Nanobody substitutions against a biotin/lipoyl-binding carrier protein

The target is a biotin/lipoyl-binding carrier protein from Micrococcaceae, or possibly one domain of it.

Target sequence: MAETIAADMGANVWKILVAPGDKVEEDDVFMILEAMKMEIPVTAEDSGTVLSIDVAEGDVVAPGQALIQFESE

Starting nanobody, numbered sequentially rather than by an antibody scheme: QVKLQQSGGGLVQPGGSLRLSCAASESISGKNLMGWYRQAPGNQRELVATIADSGRTYYADSVKGRFTISRDNAKNTVYLQMNNLEPGDTAVYYCNLYVRGWDGVSTFYWGQGTQVTVSS

Co-folded model of the target and the binder:
Amino acid sequence: MAETIAADMGANVWKILVAPGDKVEEDDVFMILEAMKMEIPVTAEDSGTVLSIDVAEGDVVAPGQALIQFESE
Amino acid sequence: QVKLQQSGGGLVQPGGSLRLSCAASESISGKNLMGWYRQAPGNQRELVATIADSGRTYYADSVKGRFTISRDNAKNTVYLQMNNLEPGDTAVYYCNLYVRGWDGVSTFYWGQGTQVTVSS
């Protein structure tokens, strides 16, 4: 099932830890965002496969902005 | 409100080891992430390690291979075993709990901080 992983809040994209085609398990970290002087991990809710990454390190994102297209199992 | 009570920390020589503990005041239901951040003077708070309720872990590159995070869900407690400590590990270490609510609202809880000092 394809789904969009979106930012919960305004943030900077600090580190992207996955690539398109990567298989992940529940609770794996996709990326680290930086907001309000803290580093916030974005994690997988389900096992699946990364389809695409919609952002780059250094980008500023808004609440609701797409980060990753993900195919959950 | 969940309260996080930290213990451990202190002064250690380079190459030494310390173990930090952080206990939550109540059971945490639902998906959650416990972890450790650290802050040296003049720096922002950086993520050190996390462990999910499932046991899945993440480590910052700067501590990988030296630090081990673990949790005991029955005791609502997270631990950080720090080995081969270096002066650059000197910081205040903060326990963190990140809970994703049923309505998609996320909540962060912080411990009070504990000083770790690595000096010869």

All structures here are computed rather than measured, so every effect on binding is a prediction.

K31N/A52P/R56Y appears to impair predicted binding relative to the starting design, which remains the reference. In the starting binder, K31 in CDR1 forms salt bridges with target E26 and D27. In CDR2, A52 rests against target D27, and R56 pairs with target E25 and D28. The variant has no reliable placement on the target. Removing positive charge beside this acidic loop is a plausible cause, although the proline could also distort CDR2.

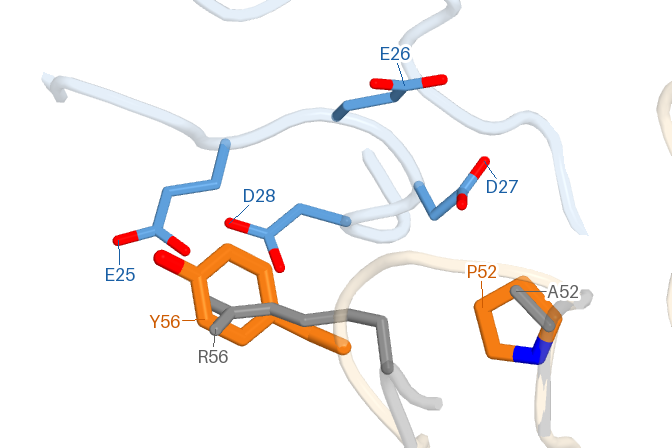
R56Y and A52P, overlaid on the reference pose near target E25, E26, D27 and D28, with old side chains gray, new ones orange and target residues blue. Only one of the repeated predictions is pictured each time, with dashes for its possible hydrogen bonds; the description keeps to bonds found in a majority of the models.

F108W, in the binder's CDR3, disfavors binding in the model and is dropped. F108 lies against target M38 and I40, a hydrophobic patch on a strand. Tryptophan keeps the aromatic character and adds bulk, but the resulting complex is too uncertain to show why it fares worse in this background.

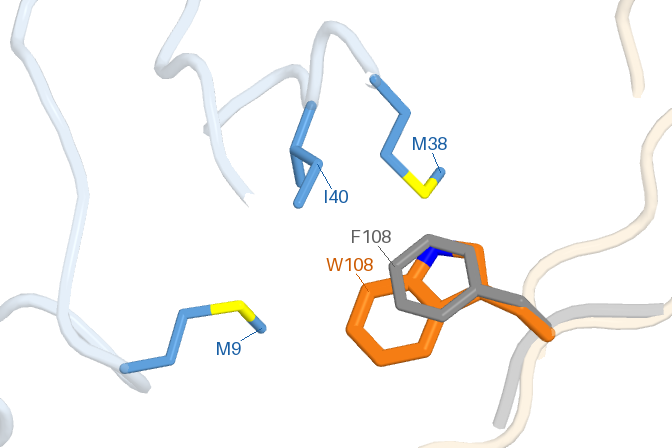
F108W, overlaid on the reference pose near target M9, M38 and I40.

The model says D53Y/Y98F/F108L weakens the interface, so the reference stands. Binder D53 in CDR2 sits near the like charge of target D27, while Y98 in CDR3 only grazes target D8 and P41. Neutralizing D53 might relieve repulsion, whereas leucine at 108 offers target M38 and I40 less surface than a ring does. With no dependable pose, these effects cannot be separated.

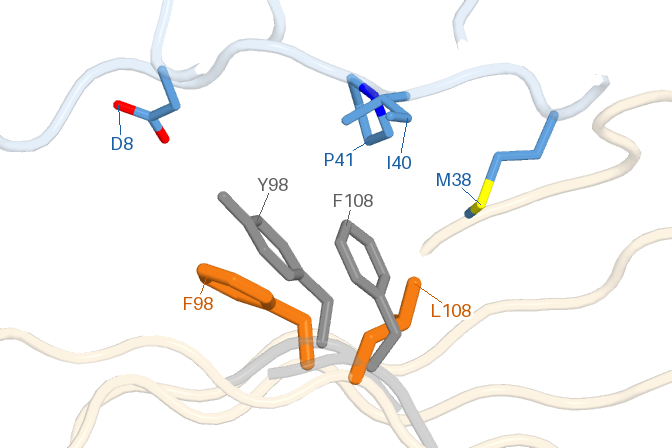
Y98F and F108L, overlaid on the reference pose near target D8, M38, I40 and P41.

For S54K, the predicted verdict is an improved binder, and this variant becomes the reference. Binder S54 in CDR2 makes a hydrogen bond with target D27. Lysine gives that up and reaches target E26 to form a salt bridge. As the only substitution, it earns the credit, probably because a long, positive side chain complements the target's run of acids from E25 to D28.

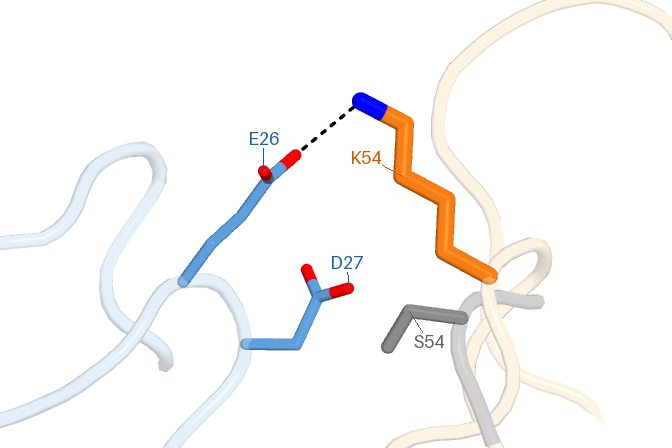
S54K beside target E26 and D27.

It seems from the prediction that L33Y/R100K/S106W, placed in the reference, is strongly unfavorable to binding, and it is set aside. Binder L33 in CDR1 brushes target P41 and T43. In CDR3, R100 forms salt bridges with target D8 and E45, and S106 has only a marginal contact with D8. The variant enlarges both lightly engaged side chains and shortens the charged one, but its uncertain placement does not reveal which change matters.

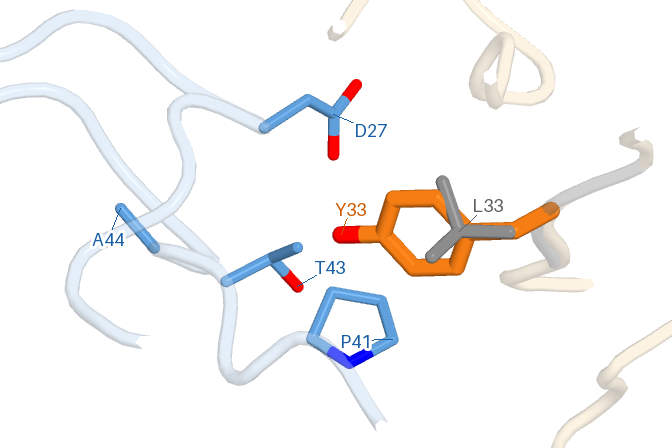
L33Y, overlaid on the reference pose near target D27, P41, T43 and A44.

I'd call Y58V/Y98S/S106L a predicted loser by a wide margin, leaving the reference unchanged. Binder Y58 in CDR2 covers a hydrophobic patch formed by target L17, V29 and I32, whereas Y98 and S106 are peripheral. No convincing complex emerges. Valine is hydrophobic but may be too short to span the patch, though the CDR3 substitutions could also contribute.

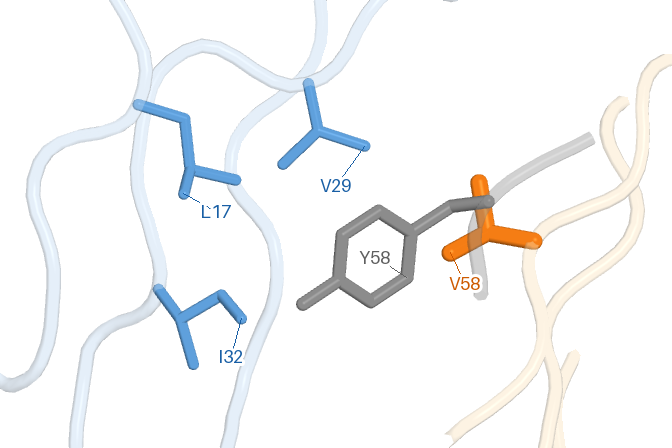
Y58V beside target L17, V29 and I32.

K31L appears to impair predicted binding severely and is not kept. In the reference, binder K31 pairs with target E26 and D27 and donates a hydrogen bond to the backbone of target E45. Leucine can do none of this, and the model no longer settles on a pose. This single substitution suggests that the lysine's charged tip is an important anchor.

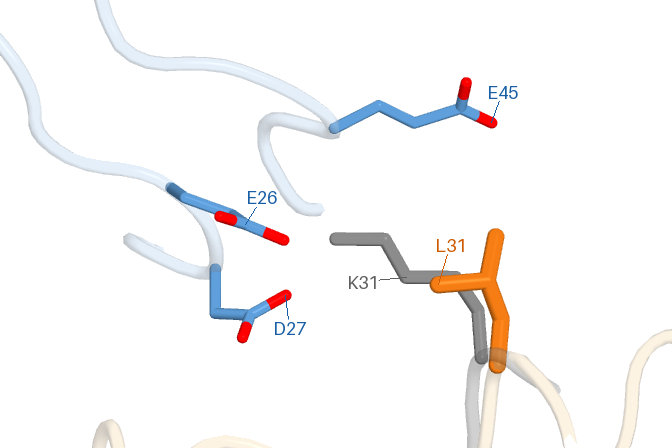
K31L, overlaid on the reference pose near target E26, D27 and E45.

R100K, within the binder's CDR3, disfavors modeled binding, so arginine stays for now. R100 links target D8 and E45 through salt bridges. Lysine preserves the charge but lacks arginine's broad guanidinium group, which may help engage both acids in this reference. The variant's pose is too doubtful to confirm that.

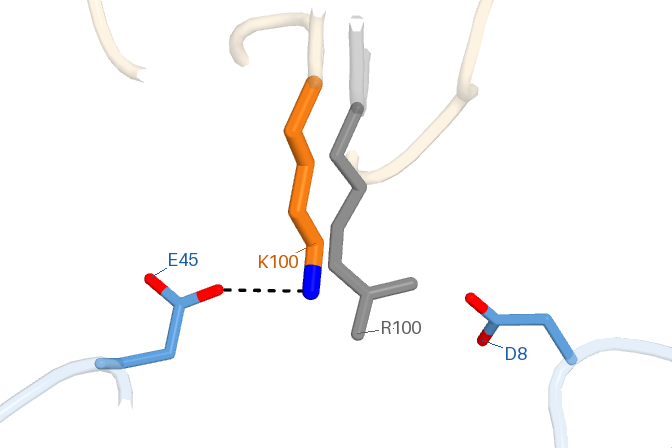
R100K beside target D8 and E45.

The model says A52K/K54H/S106R greatly weakens the interface, and none of it is carried forward. Binder A52 sits directly against target D27, where a lysine may not fit despite its suitable charge. Histidine at 54 is shorter and mostly neutral, so it probably forfeits the salt bridge with target E26. Arginine replaces a serine at the edge of target D8. No trustworthy pose results, which suggests that adding positive residues is not enough by itself.

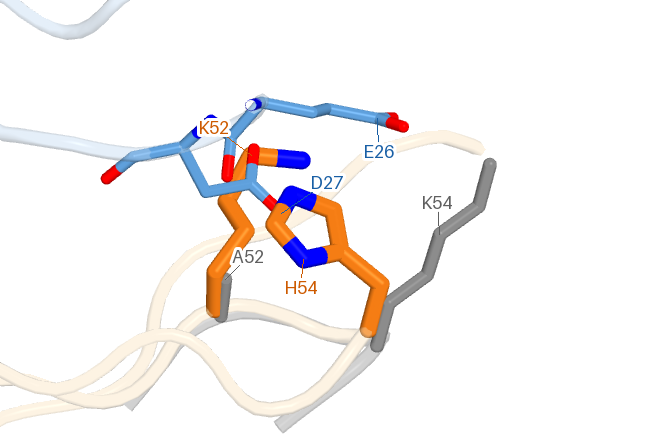
A52K and K54H, overlaid on the reference pose near target E26 and D27.

For Y58F/R100I/S106Y, the predicted verdict is a much impaired binder, and the reference holds. Phenylalanine keeps a ring to face target L17, V29 and I32, but isoleucine cannot replace binder R100's salt bridges with target D8 and E45. Tyrosine adds bulk at the peripheral position 106. The lost charge is a reasonable suspect, but with no credible complex, the variant says little about whether Y58 needs its hydroxyl.

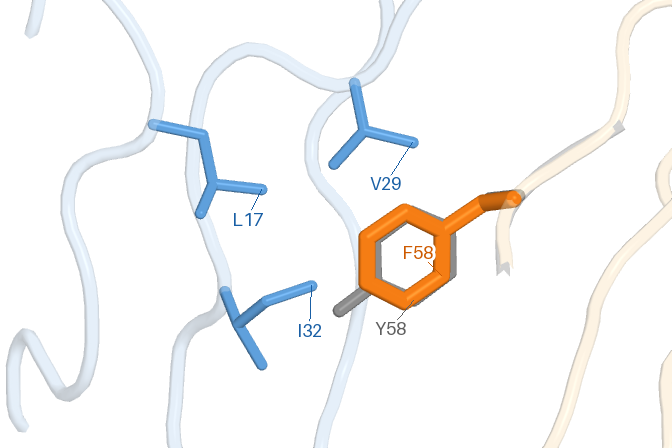
Y58F, overlaid on the reference pose near target L17, V29 and I32.

It seems that A52S/K54S/F108N is highly unfavorable to predicted binding, and it is discarded. The binder gains a hydroxyl beside target D27, loses the lysine that pairs with target E26, and presents a small polar amide to target M38 and I40. Its placement becomes unreliable. Giving up a helpful charge together with hydrophobic cover could account for the decline.

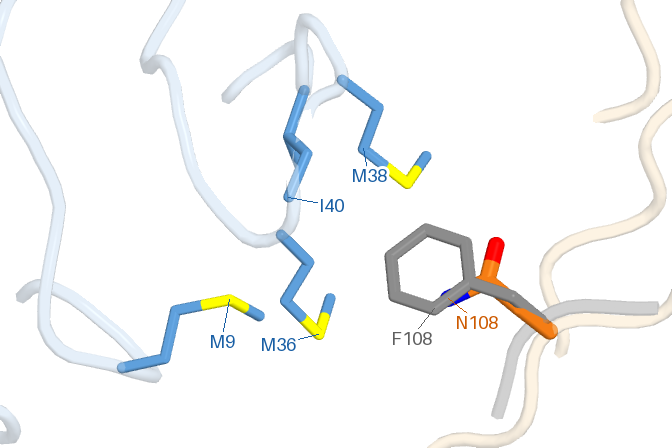
F108N, overlaid on the reference pose near target M9, M36, M38 and I40.

I'd call Y58G a heavy loser for predicted binding, so the reference keeps its tyrosine. Glycine removes the whole side chain that covers target L17, V29 and I32, and the model cannot place the binder with confidence. The isolated change suggests that this cover is important, although added backbone flexibility may also play a part.

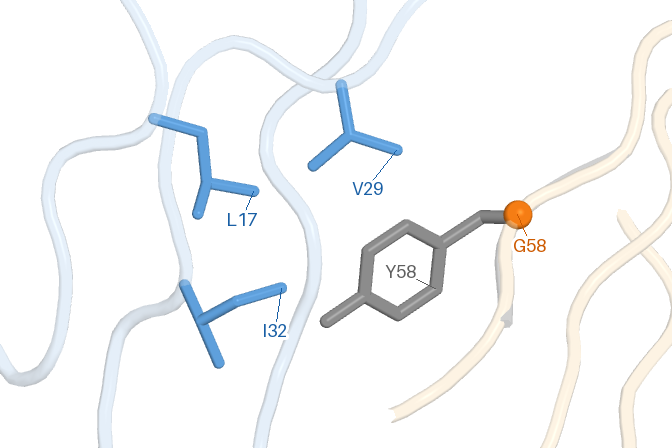
Y58G beside target L17, V29 and I32.

L33Y/Y98Q/F108W appears to improve predicted binding greatly, and it becomes the reference. Where binder L33 only skimmed the surface, Y33 lies against target D27 and T43 and hydrogen-bonds with both. Q98 has no persistent target contact, and W108 covers target M38 and I40 as phenylalanine did. The binder's framework also engages differently: R45 meets target M38 and forms a backbone-to-backbone hydrogen bond with target E39, while binder E46 rests against E39. Meanwhile, binder K31 loses its bond to the target E45 backbone, binder Y37 leaves target M38, and binder R100 releases target D8.

The new contacts make Y33 an attractive explanation, but no variant isolates it. L33Y was part of an earlier predicted loss and F108W fared worse alone, so the gain belongs to this combination in this background.

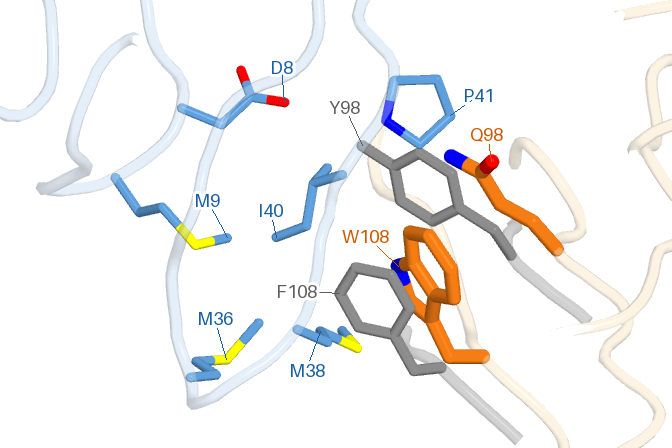
F108W and Y98Q beside target D8, M9, M36, M38, I40 and P41.

Y33L/K54S/Q98R, within the binding loops, disfavors modeled binding and is not adopted. Leucine loses binder Y33's hydrogen bonds with target D27 and T43, leaving only a glancing contact with target P41. Serine at 54 trades the salt bridge with target E26 for a hydrogen bond with D27. Binder R98 gains a hydrogen bond to the backbone of target P41. Elsewhere, binder D61 pairs with target K15, and binder Q44 loses its packing against target E34. The additions apparently fail to repay the losses, consistent with useful roles for Y33 and K54.

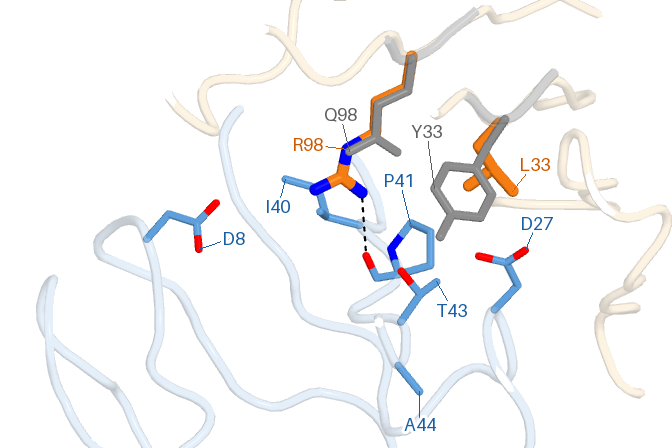
Y33L and Q98R beside target D8, D27, I40, P41, T43 and A44.

The model says A52S/R56K/Y58H weakens the interface, and the reference is retained. Binder S52 stays against target D27 and adds a hydrogen bond to it. K56 preserves arginine's salt bridges with target E25 and D28, though it packs less against E25. H58 still touches target V29 but no longer covers L17 or I32. Since the salt bridges survive, the smaller, more polar ring at 58 is the likeliest cause.

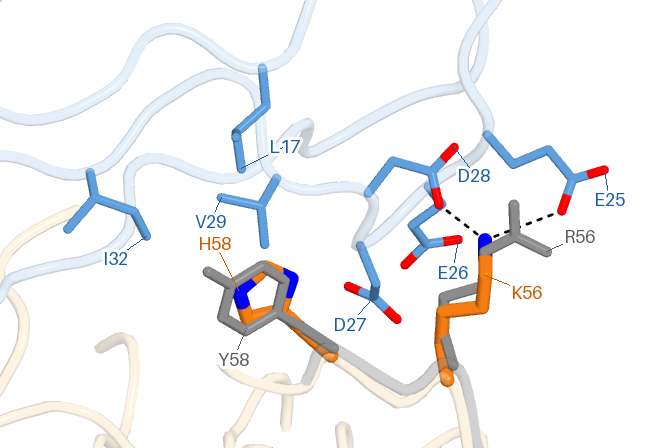
R56K and Y58H beside target L17, E25, E26, D27, D28, V29 and I32.

For K31T/R56K/Y58R, the predicted verdict is a severely impaired binder, so nothing changes in the reference. Threonine cannot reproduce binder K31's salt bridges with target E26 and D27, and arginine at 58 brings charge to the target's hydrophobic L17, V29 and I32. The model finds no secure pose. Either change could be responsible, while lysine at 56 has already shown that it can pair with target E25 and D28.

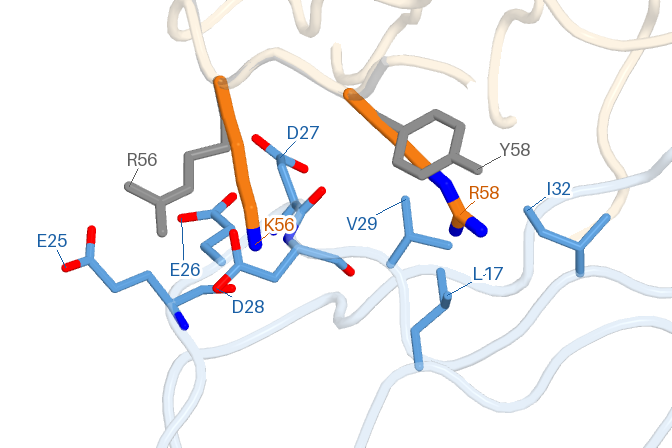
R56K and Y58R, overlaid on the reference pose near target L17, E25, E26, D27, D28, V29 and I32.

It seems that Y33E/R56Q/Y58H, placed in the reference, is very unfavorable to modeled binding, and it is rejected. Glutamate puts a negative charge where binder Y33 bonds with target D27 and T43. Glutamine removes the charge that pairs with target E25 and D28, and histidine again shrinks the ring at 58. The pose is unresolved, but poorer charge complementarity with the acidic loop is a plausible explanation.

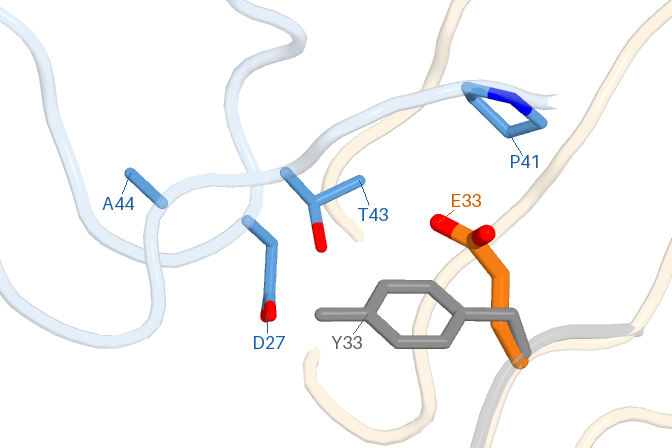
Y33E, overlaid on the reference pose near target D27, P41, T43 and A44.

I'd call R100K/G104H/S106W a winner for predicted binding, and it becomes the reference. Binder K100 keeps arginine's salt bridge with target E45. H104, like the glycine before it, makes no lasting contact, and W106 only brushes target E45, where serine had no steady partner. These contacts do not explain the gain, and no single substitution can be credited. R100K fared worse alone when arginine also engaged target D8, so lysine may be easier to accept now that this pairing is absent.

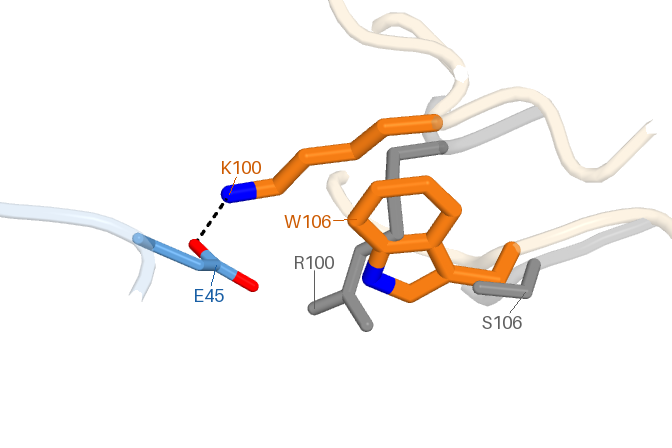
R100K and S106W beside target E45.

This last variant is the best overall. It carries L33Y/S54K/Y98Q/R100K/G104H/S106W/F108W, has a confidently modeled interface, and is predicted to bind far better than the starting design.

Final sequence: QVKLQQSGGGLVQPGGSLRLSCAASESISGKNYMGWYRQAPGNQRELVATIADKGRTYYADSVKGRFTISRDNAKNTVYLQMNNLEPGDTAVYYCNLQVKGWDHVWTWYWGQGTQVTVSS

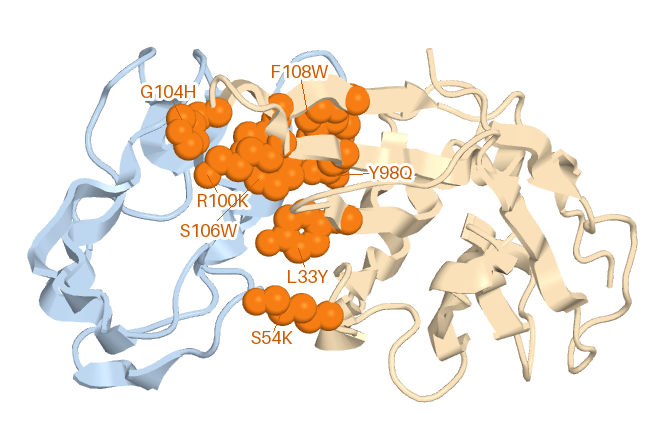
The whole final complex, with the target pale blue, the binder pale orange and side chains that differ from the start as orange spheres.

The predictions favor a binder that meets the target's acids with well-placed positive charge: lysine at 31 for target E26 and D27, lysine at 54 for E26, arginine at 56 for the E25 to D28 loop, and a basic residue at 100 for E45. Beside these, the best design has a small alanine at 52 and a tyrosine at 33 that bonds with target D27 and T43. The hydrophobic patches are best served by aromatic side chains, with binder Y58 over target L17, V29 and I32, and W108 over M38 and I40, backed by framework W110 on M38. Binder framework residues Y37 and Q44 through L47 hold the target's E34 to P41 segment, partly through backbone hydrogen bonds, and were never varied.

The predictions argue against neutralizing binder position 31 or stripping the side chain from 58. Less directly, they discourage removing charge at 54, 56 or 100, placing an acid at 33, or putting polar residues over either hydrophobic patch. They favor keeping L33Y/Y98Q/F108W and R100K/G104H/S106W as sets, since F108W and R100K each fared worse when tried alone in an earlier reference.